# Replacements in a minibinder against a bacterial sigma factor domain

The target is RNA polymerase sigma factor 70 region 4 type 2 domain-containing protein, from Bacteria.

Target sequence: MHSNNRDRFLLEAVLAGDEEAFGRLYDKYVVKIYRFVSFRVGSKESAEDLTAEIFLKTWQYVKQGSRQIENVKALIYRIAANAIIDHYRQSGNEYLALSEDCWNQIVDQTSLSDEAQKKDDLRQVYQAIKFLSPADRELVLMRYSNDLSVKEIAEILGKNPGAIRTALHRALKTLKAIIKNQVKT

Starting binder, the first working design: MEKILKLIEKALKEPDPETIEEVNDALDDYVEENGLDEDDMEGPKEIQKVAGQKFGESKSLRLAKVLLLDN

Predicted structure:
Amino acid sequence: MHSNNRDRFLLEAVLAGDEEAFGRLYDKYVVKIYRFVSFRVGSKESAEDLTAEIFLKTWQYVKQGSRQIENVKALIYRIAANAIIDHYRQSGNEYLALSEDCWNQIVDQTSLSDEAQKKDDLRQVYQAIKFLSPADRELVLMRYSNDLSVKEIAEILGKNPGAIRTALHRALKTLKAIIKNQVKT
Amino acid sequence: MEKILKLIEKALKEPDPETIEEVNDALDDYVEENGLDEDDMEGPKEIQKVAGQKFGESKSLRLAKVLLLDN
Repeated sequence: MHSNNRDRFLLEAVLAGDEEAFGRLYDKYVVKIYRFVSFRVGSKESAEDLTAEIFLKTWQYVKQGSRQIENVKALIYRIAANAIIDHYRQSGNEYLALSEDCWNQIVDQTSLSDEAQKKDDLRQVYQAIKFLSPADRELVLMRYSNDLSVKEIAEILGKNPGAIRTALHRALKTLKAIIKNQVKT
Repeated sequence: MEKILKLIEKALKEPDPETIEEVNDALDDYVEENGLDEDDMEGPKEIQKVAGQKFGESKSLRLAKVLLLDN
């Protein structure tokens, strides 16, 4: 399950002591990880702190060298998911919320032309996603907001890809029903 | 490549989360099987460009389009 020859090469360089190679992995993933975190925590400060912690933990995990790493992307996202869980455990706050600040992340990624229609479409879908169970919501976000493959999601969650496909199908069916009901009203 | 284009045609005829998922899976599988970064492939880039033009530039926009078009 090696999905990226460039990431594999960079990982091997890090193991050989090349700290610049880890900097290149950081540059490649930091924005993606920040987006993942910021959709799941309530403040910009917390998202920045967790993002830094995630890359420190990734560095430490890679340097231990105790296991062959087959997919660096999935590893970084798994560390990110665990860091978010620990964040909420320590703070005692709400488990998972799409904050209003997450909306600004979506806007920053789109081009300036036709932005109003695209913003409205995405807003409608994200409003419907709020009504999914936490587990279904996470699958849909991982798949469609974070652009993860089914295999990557399966590795992050410790499940087989078939189980993820089945759960995602059900989550999307539920999402479709929610949106269809809202449009009718 | 030909498989992916056929799946795009199917999704155009039946816009639905399931048909979009078939396109997404096929694109993801192609990238993985060739060990490639999403930024450096001509063939899949052209197919992803067609998918972007027909459904939207990102997975989230593609999902929004098929969900909001109805059925």

Every structure and binding outcome here is a computed estimate, not a measurement, and would need experiments to confirm it.

1. Could I trouble you to assess whether D28->T turns this binder into a better or a worse binder?

Prediction: A worse binder, by a wide margin, so D28 stays. In the working design, D28 sits on binder helix 2, forms a salt bridge with target R143 and packs against target S149. With T28 the model finds no placement it can trust, so new contacts can't be read. A likely reason is that threonine has no charge with which to hold R143.

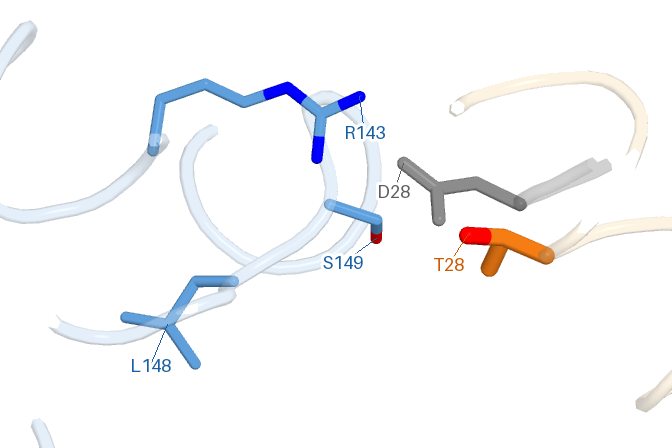
Close-up of D28->T, with the old side chain in gray, the new one in orange and target residues R143, L148 and S149 in blue. In every panel, a dashed line is a polar contact in that particular model; the text follows the consensus of the predictions, so the two can differ.

2. With K59->R, is binding to the target tightened or loosened?

Prediction: Seemingly neither; the two designs come out about level, and K59 is kept. This helix 4 residue lies near target R143, Y144 and D147. R59 still packs on Y144 and D147, and its side chain adds hydrogen bonds to the backbone of R143 and L148. Both versions place a positive charge close to R143, so the replacement probably leaves that strain in place, which may offset the new bonds.

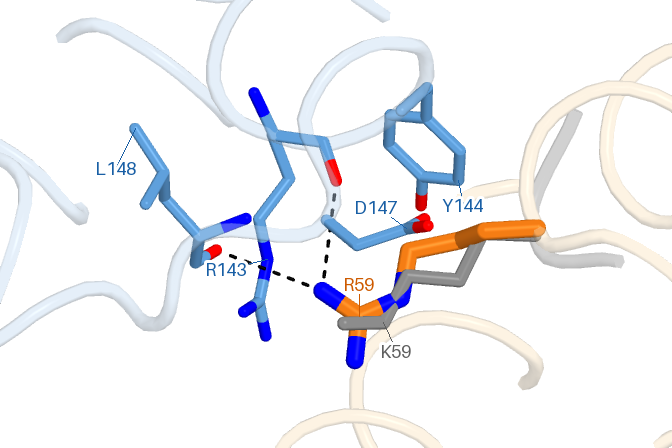
Close-up of K59->R beside target residues R143, Y144, D147 and L148.

3. Before I put N24->L/K54->E/K59->R/L69->S on the order sheet, tell me: does it hurt binding to the target?

Prediction: No, it actually helps, and all four replacements enter the working design. On helix 2, N24 only grazes target R143 and Y144, whereas L24 packs on both. R59 makes its backbone hydrogen bonds again and now also a salt bridge with target D147. Positions 54 and 69, both in loops, have no steady target contact before or after. K59->R alone is level in step 2, so the gain seems to need something more; the added greasy surface of L24 is a candidate, but no step isolates it.

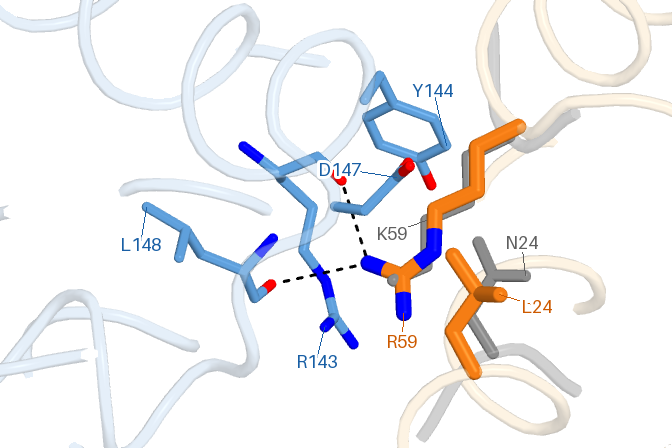
Close-up of K59->R and N24->L, with target residues R143, Y144, D147 and L148.

4. Which direction does binding move with D16->R/E33->D/D37->E/L61->A?

Prediction: Downward, and steeply, so none of the four is kept. D16 loses its salt bridge with target K176, and R16 finds no steady partner. In the loop after helix 2, E37 keeps the salt bridge with target K28 but no longer packs on N4. A61 barely reaches L122, where L61 packed on K118 and L122. D33 just brushes H2. One plausible contributor is R16, which carries the same charge as K176, though the set can't be divided into separate effects.

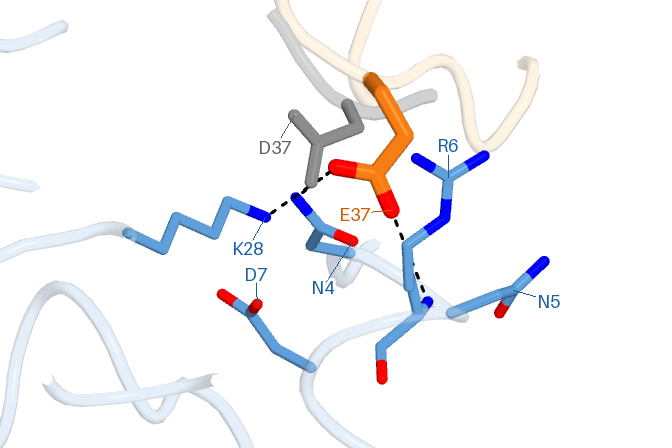
Close-up of D37->E near target residues N4, N5, R6, D7 and K28.

5. Does E21->M/D28->Q/E38->D/L61->M sacrifice binding strength?

Prediction: Yes, strength is sacrificed, heavily, and the working design is unchanged. Before the replacements, E21 and D28 on helix 2 both form salt bridges with target R143, E38 pairs with K32 and K73, and L61 packs on K118 and L122. Afterwards the model has no reliable placement to inspect. Losing two negative charges that face R143 probably matters, and D28->T in step 1 points the same way, but the share of each replacement stays unknown.

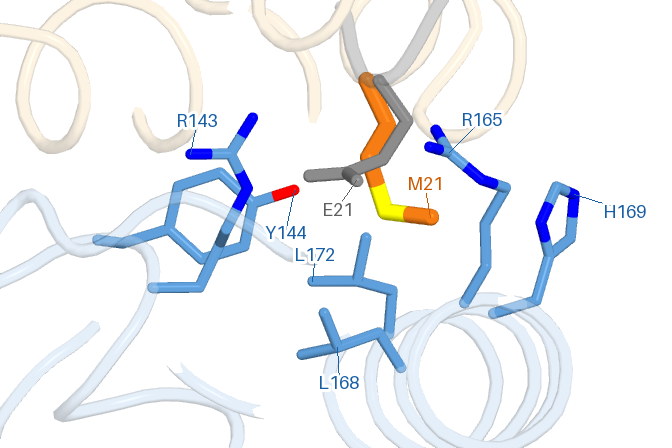
Close-up of E21->M, with target residues R143, Y144, R165, L168, H169 and L172.

6. Could I trouble you to assess whether P44->K turns this binder into a better or a worse binder?

Prediction: A better binder, so K44 joins the working design. Position 44 is on helix 3 and has no steady contact with the target, either as proline or as lysine. The one change listed at the interface is elsewhere: binder D39 now packs on target K28. That is little to go on, and the contacts don't really explain the gain.

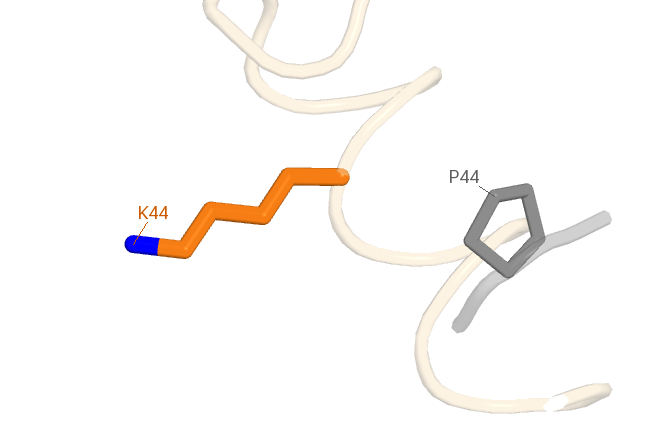
Close-up of P44->K, the old binder laid onto the new pose, with no target residue close enough to be drawn.

7. With D39->S, is binding to the target tightened or loosened?

Prediction: Seemingly neither, and D39 stays. This loop residue packs on target K28 and forms a salt bridge with K32. S39 keeps the packing but, being uncharged, loses the salt bridge, and nearby D37 also lets go of target N4. The result may hold level because the neighboring acid, E38, still pairs with K32.

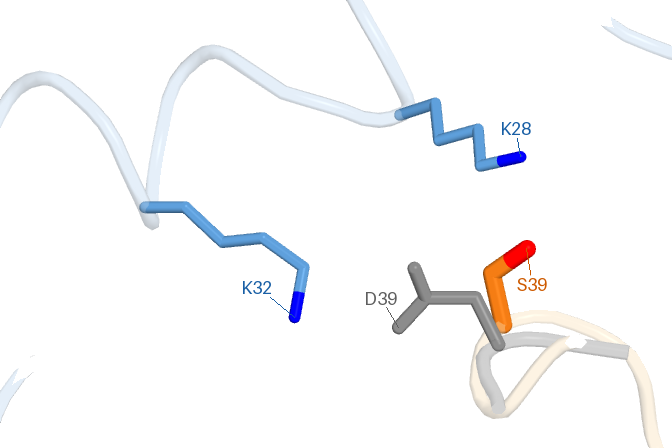
Close-up of D39->S beside target residues K28 and K32.

8. Before I put L63->F on the order sheet, tell me: does it hurt binding to the target?

Prediction: Yes, binding suffers, and badly, so L63 is retained. On helix 4, L63 packs on target Y144 and L172. F63 touches those and also V125, V140 and L175, yet I20 and E21 on helix 2 lose their packing on Y144, and E21 loses its packing on R143 too. The larger aromatic ring probably takes up room that the neighboring side chains need.

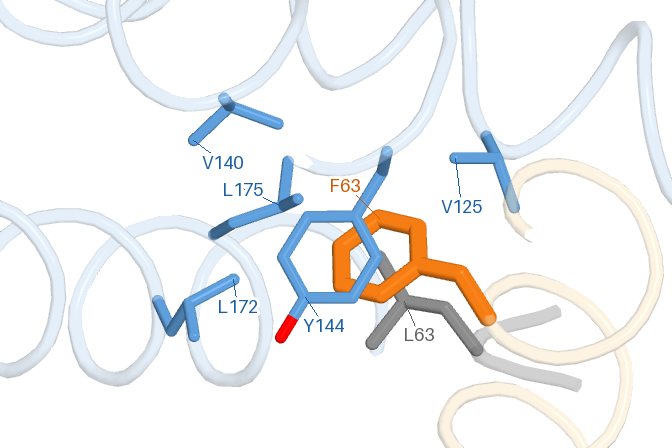
Close-up of L63->F among target residues V125, V140, Y144, L172 and L175.

9. Which direction does binding move with L63->V?

Prediction: Downward again, by a large amount, and L63 remains. V63 still packs on target Y144 but no longer on L172. Other contacts go as well: the salt bridge from D16 to K176, the hydrogen bond from E18 to H169, and the packing of I20 on Y144. Valine is smaller than leucine, so it probably fills this spot too poorly, just as phenylalanine may overfill it.

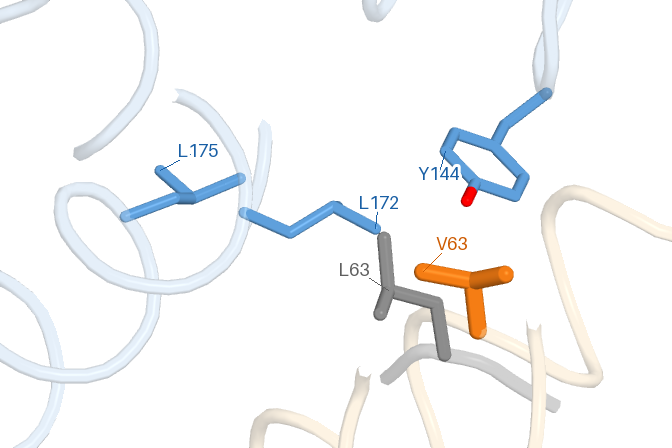
Close-up of L63->V with target residues Y144, L172 and L175.

10. Does Y30->F/R59->L/L61->E/L68->K sacrifice binding strength?

Prediction: Yes, a great deal of strength is sacrificed, and the whole set is dropped. R59 had been bonded to the backbone of target R143 and L148 and paired with D147. L61 packed on L112, K118 and L122, and L68 on D121, Q124 and V125. Y30 had no steady target contact. The model gives no dependable placement for the variant. Charged side chains at 61 and 68 probably suit the greasy parts of this surface poorly, but the replacements are not separated.

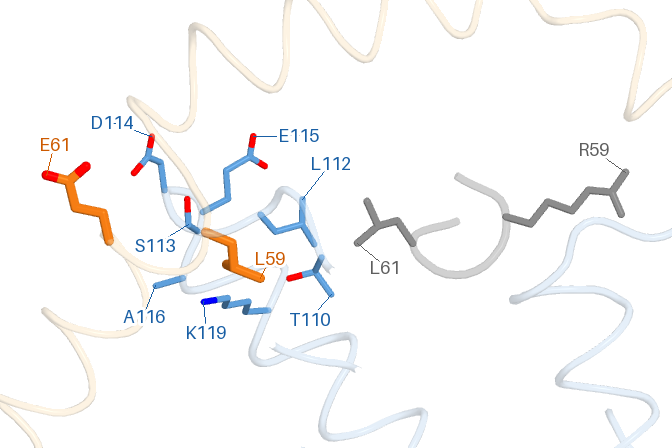
Close-up of R59->L and L61->E, the variant laid onto the earlier design's pose, with target residues T110, L112, S113, D114, E115, A116 and K119.

11. Could I trouble you to assess whether L61->A turns this binder into a better or a worse binder?

Prediction: Neither; it stays comparable, and L61 is kept. A61 only brushes target L122, giving up the packing on L112 and K118. Meanwhile A64 picks up L122 and L67 picks up V125. These neighbors may cover for the shorter side chain. The result also suggests that L61->A was not, by itself, what sank the set in step 4, although the working design has changed since then.

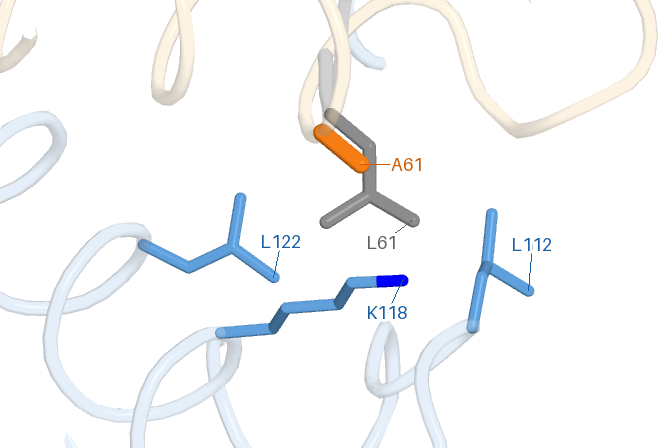
Close-up of L61->A near target residues L112, K118 and L122.

12. With D16->S, is binding to the target tightened or loosened?

Prediction: Seemingly neither, so D16 stays. S16 has no steady target contact, and the salt bridge with K176 is gone. P17 now packs on K176, while E18 loses its hydrogen bond to H169 and E21 its packing on R143. The salt bridge at this loop position is probably worth little on its own. Unlike the arginine in step 4, serine brings no positive charge toward K176.

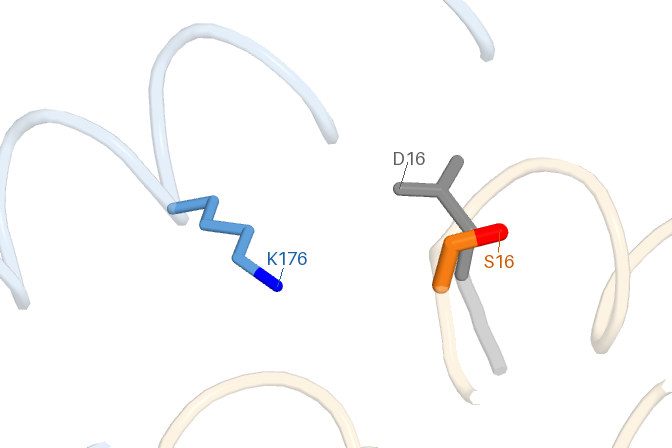
Close-up of D16->S beside target residue K176.

13. Before I put L5->K on the order sheet, tell me: does it hurt binding to the target?

Prediction: No, it actually helps, and K5 enters the working design. Position 5 is on helix 1, with no steady target contact before or after, and no other contact is reported to change. The interface therefore offers no explanation for the gain.

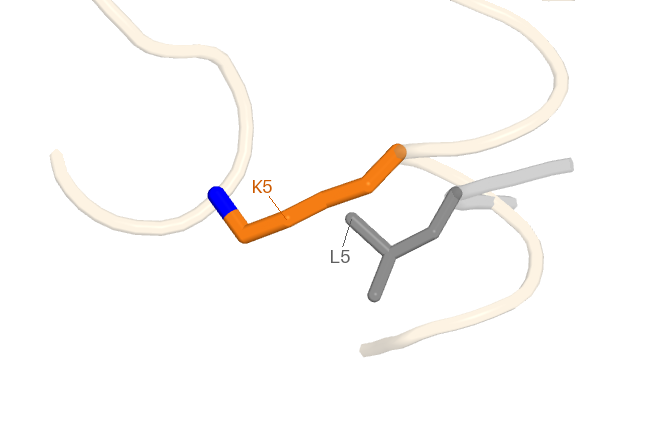
Close-up of L5->K, with no target residue close enough to be drawn.

14. Which direction does binding move with I20->V?

Prediction: Nowhere; it stays flat, and I20 is retained. On helix 2, I20 packs on target Y144, and V20 does the same. Valine is only slightly smaller and just as greasy, which probably explains why so little changes.

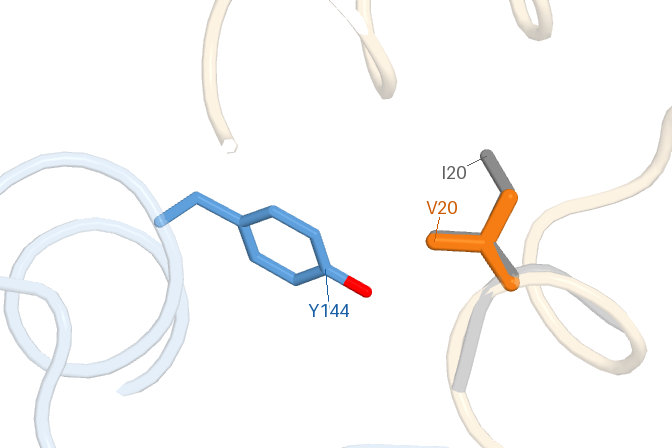
Close-up of I20->V beside target residue Y144.

15. Does A64->R sacrifice binding strength?

Prediction: Yes, much of it is sacrificed, and A64 stays. On helix 4, A64 packs on target D121 and V125. R64 gains a salt bridge with D121 and packs on K118 and L122, but it loses V125 and sits near the like charge of K118. Farther away, D16 loses K176, I20 loses Y144 and D37 loses its hydrogen bond to N4. Arginine is probably too bulky here for its new salt bridge to pay off.

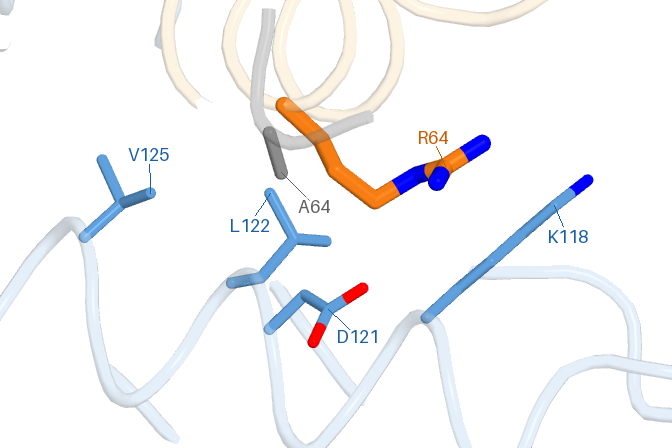
Close-up of A64->R with target residues K118, D121, L122 and V125.

Which design stands at the end? The one from step 13, predicted to bind far better than the starting design. It carries L5->K, N24->L, P44->K, K54->E, K59->R and L69->S.

Final binder sequence: MEKIKKLIEKALKEPDPETIEEVLDALDDYVEENGLDEDDMEGKKEIQKVAGQEFGESRSLRLAKVLLSDN

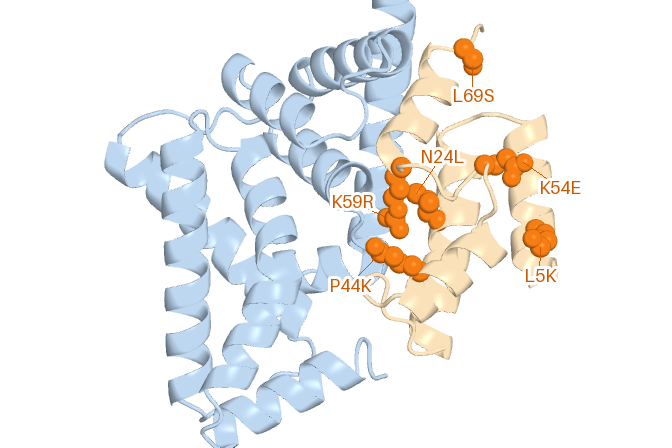
The whole final complex, target in pale blue and binder in pale orange, with the side chains that differ from the start shown as orange spheres.

What does this target want from a binder? The predictions favor acids on helix 2 facing target R143. D28 is the best supported, since threonine alone is costly there; E21 was replaced only within a losing set, and D25, which pairs with R143 and R165, was never tested. Loop acids D37, E38 and D40 face the positive R6, K28, K32 and K73, though D39 tolerates serine.

Between these charges, the target's Y144 and L172 call for a greasy side chain of the right size. Leucine suits position 63, while both phenylalanine and valine fall well short. Position 20 accepts isoleucine or valine, and leucine at 24 belongs to a winning set without being proven alone. Position 64 favors a small residue: avoid arginine, even with D121 in reach. Position 61 tolerates alanine, and charge at 61 or 68 looks risky, though it was tried only in combination.

At 59, lysine and arginine are both acceptable. Position 16 can lose its acid, but arginine there appeared only in a losing set. Finally, K5 and K44 help without touching the target, so positions outside the interface deserve testing too, even when the contacts can't say why.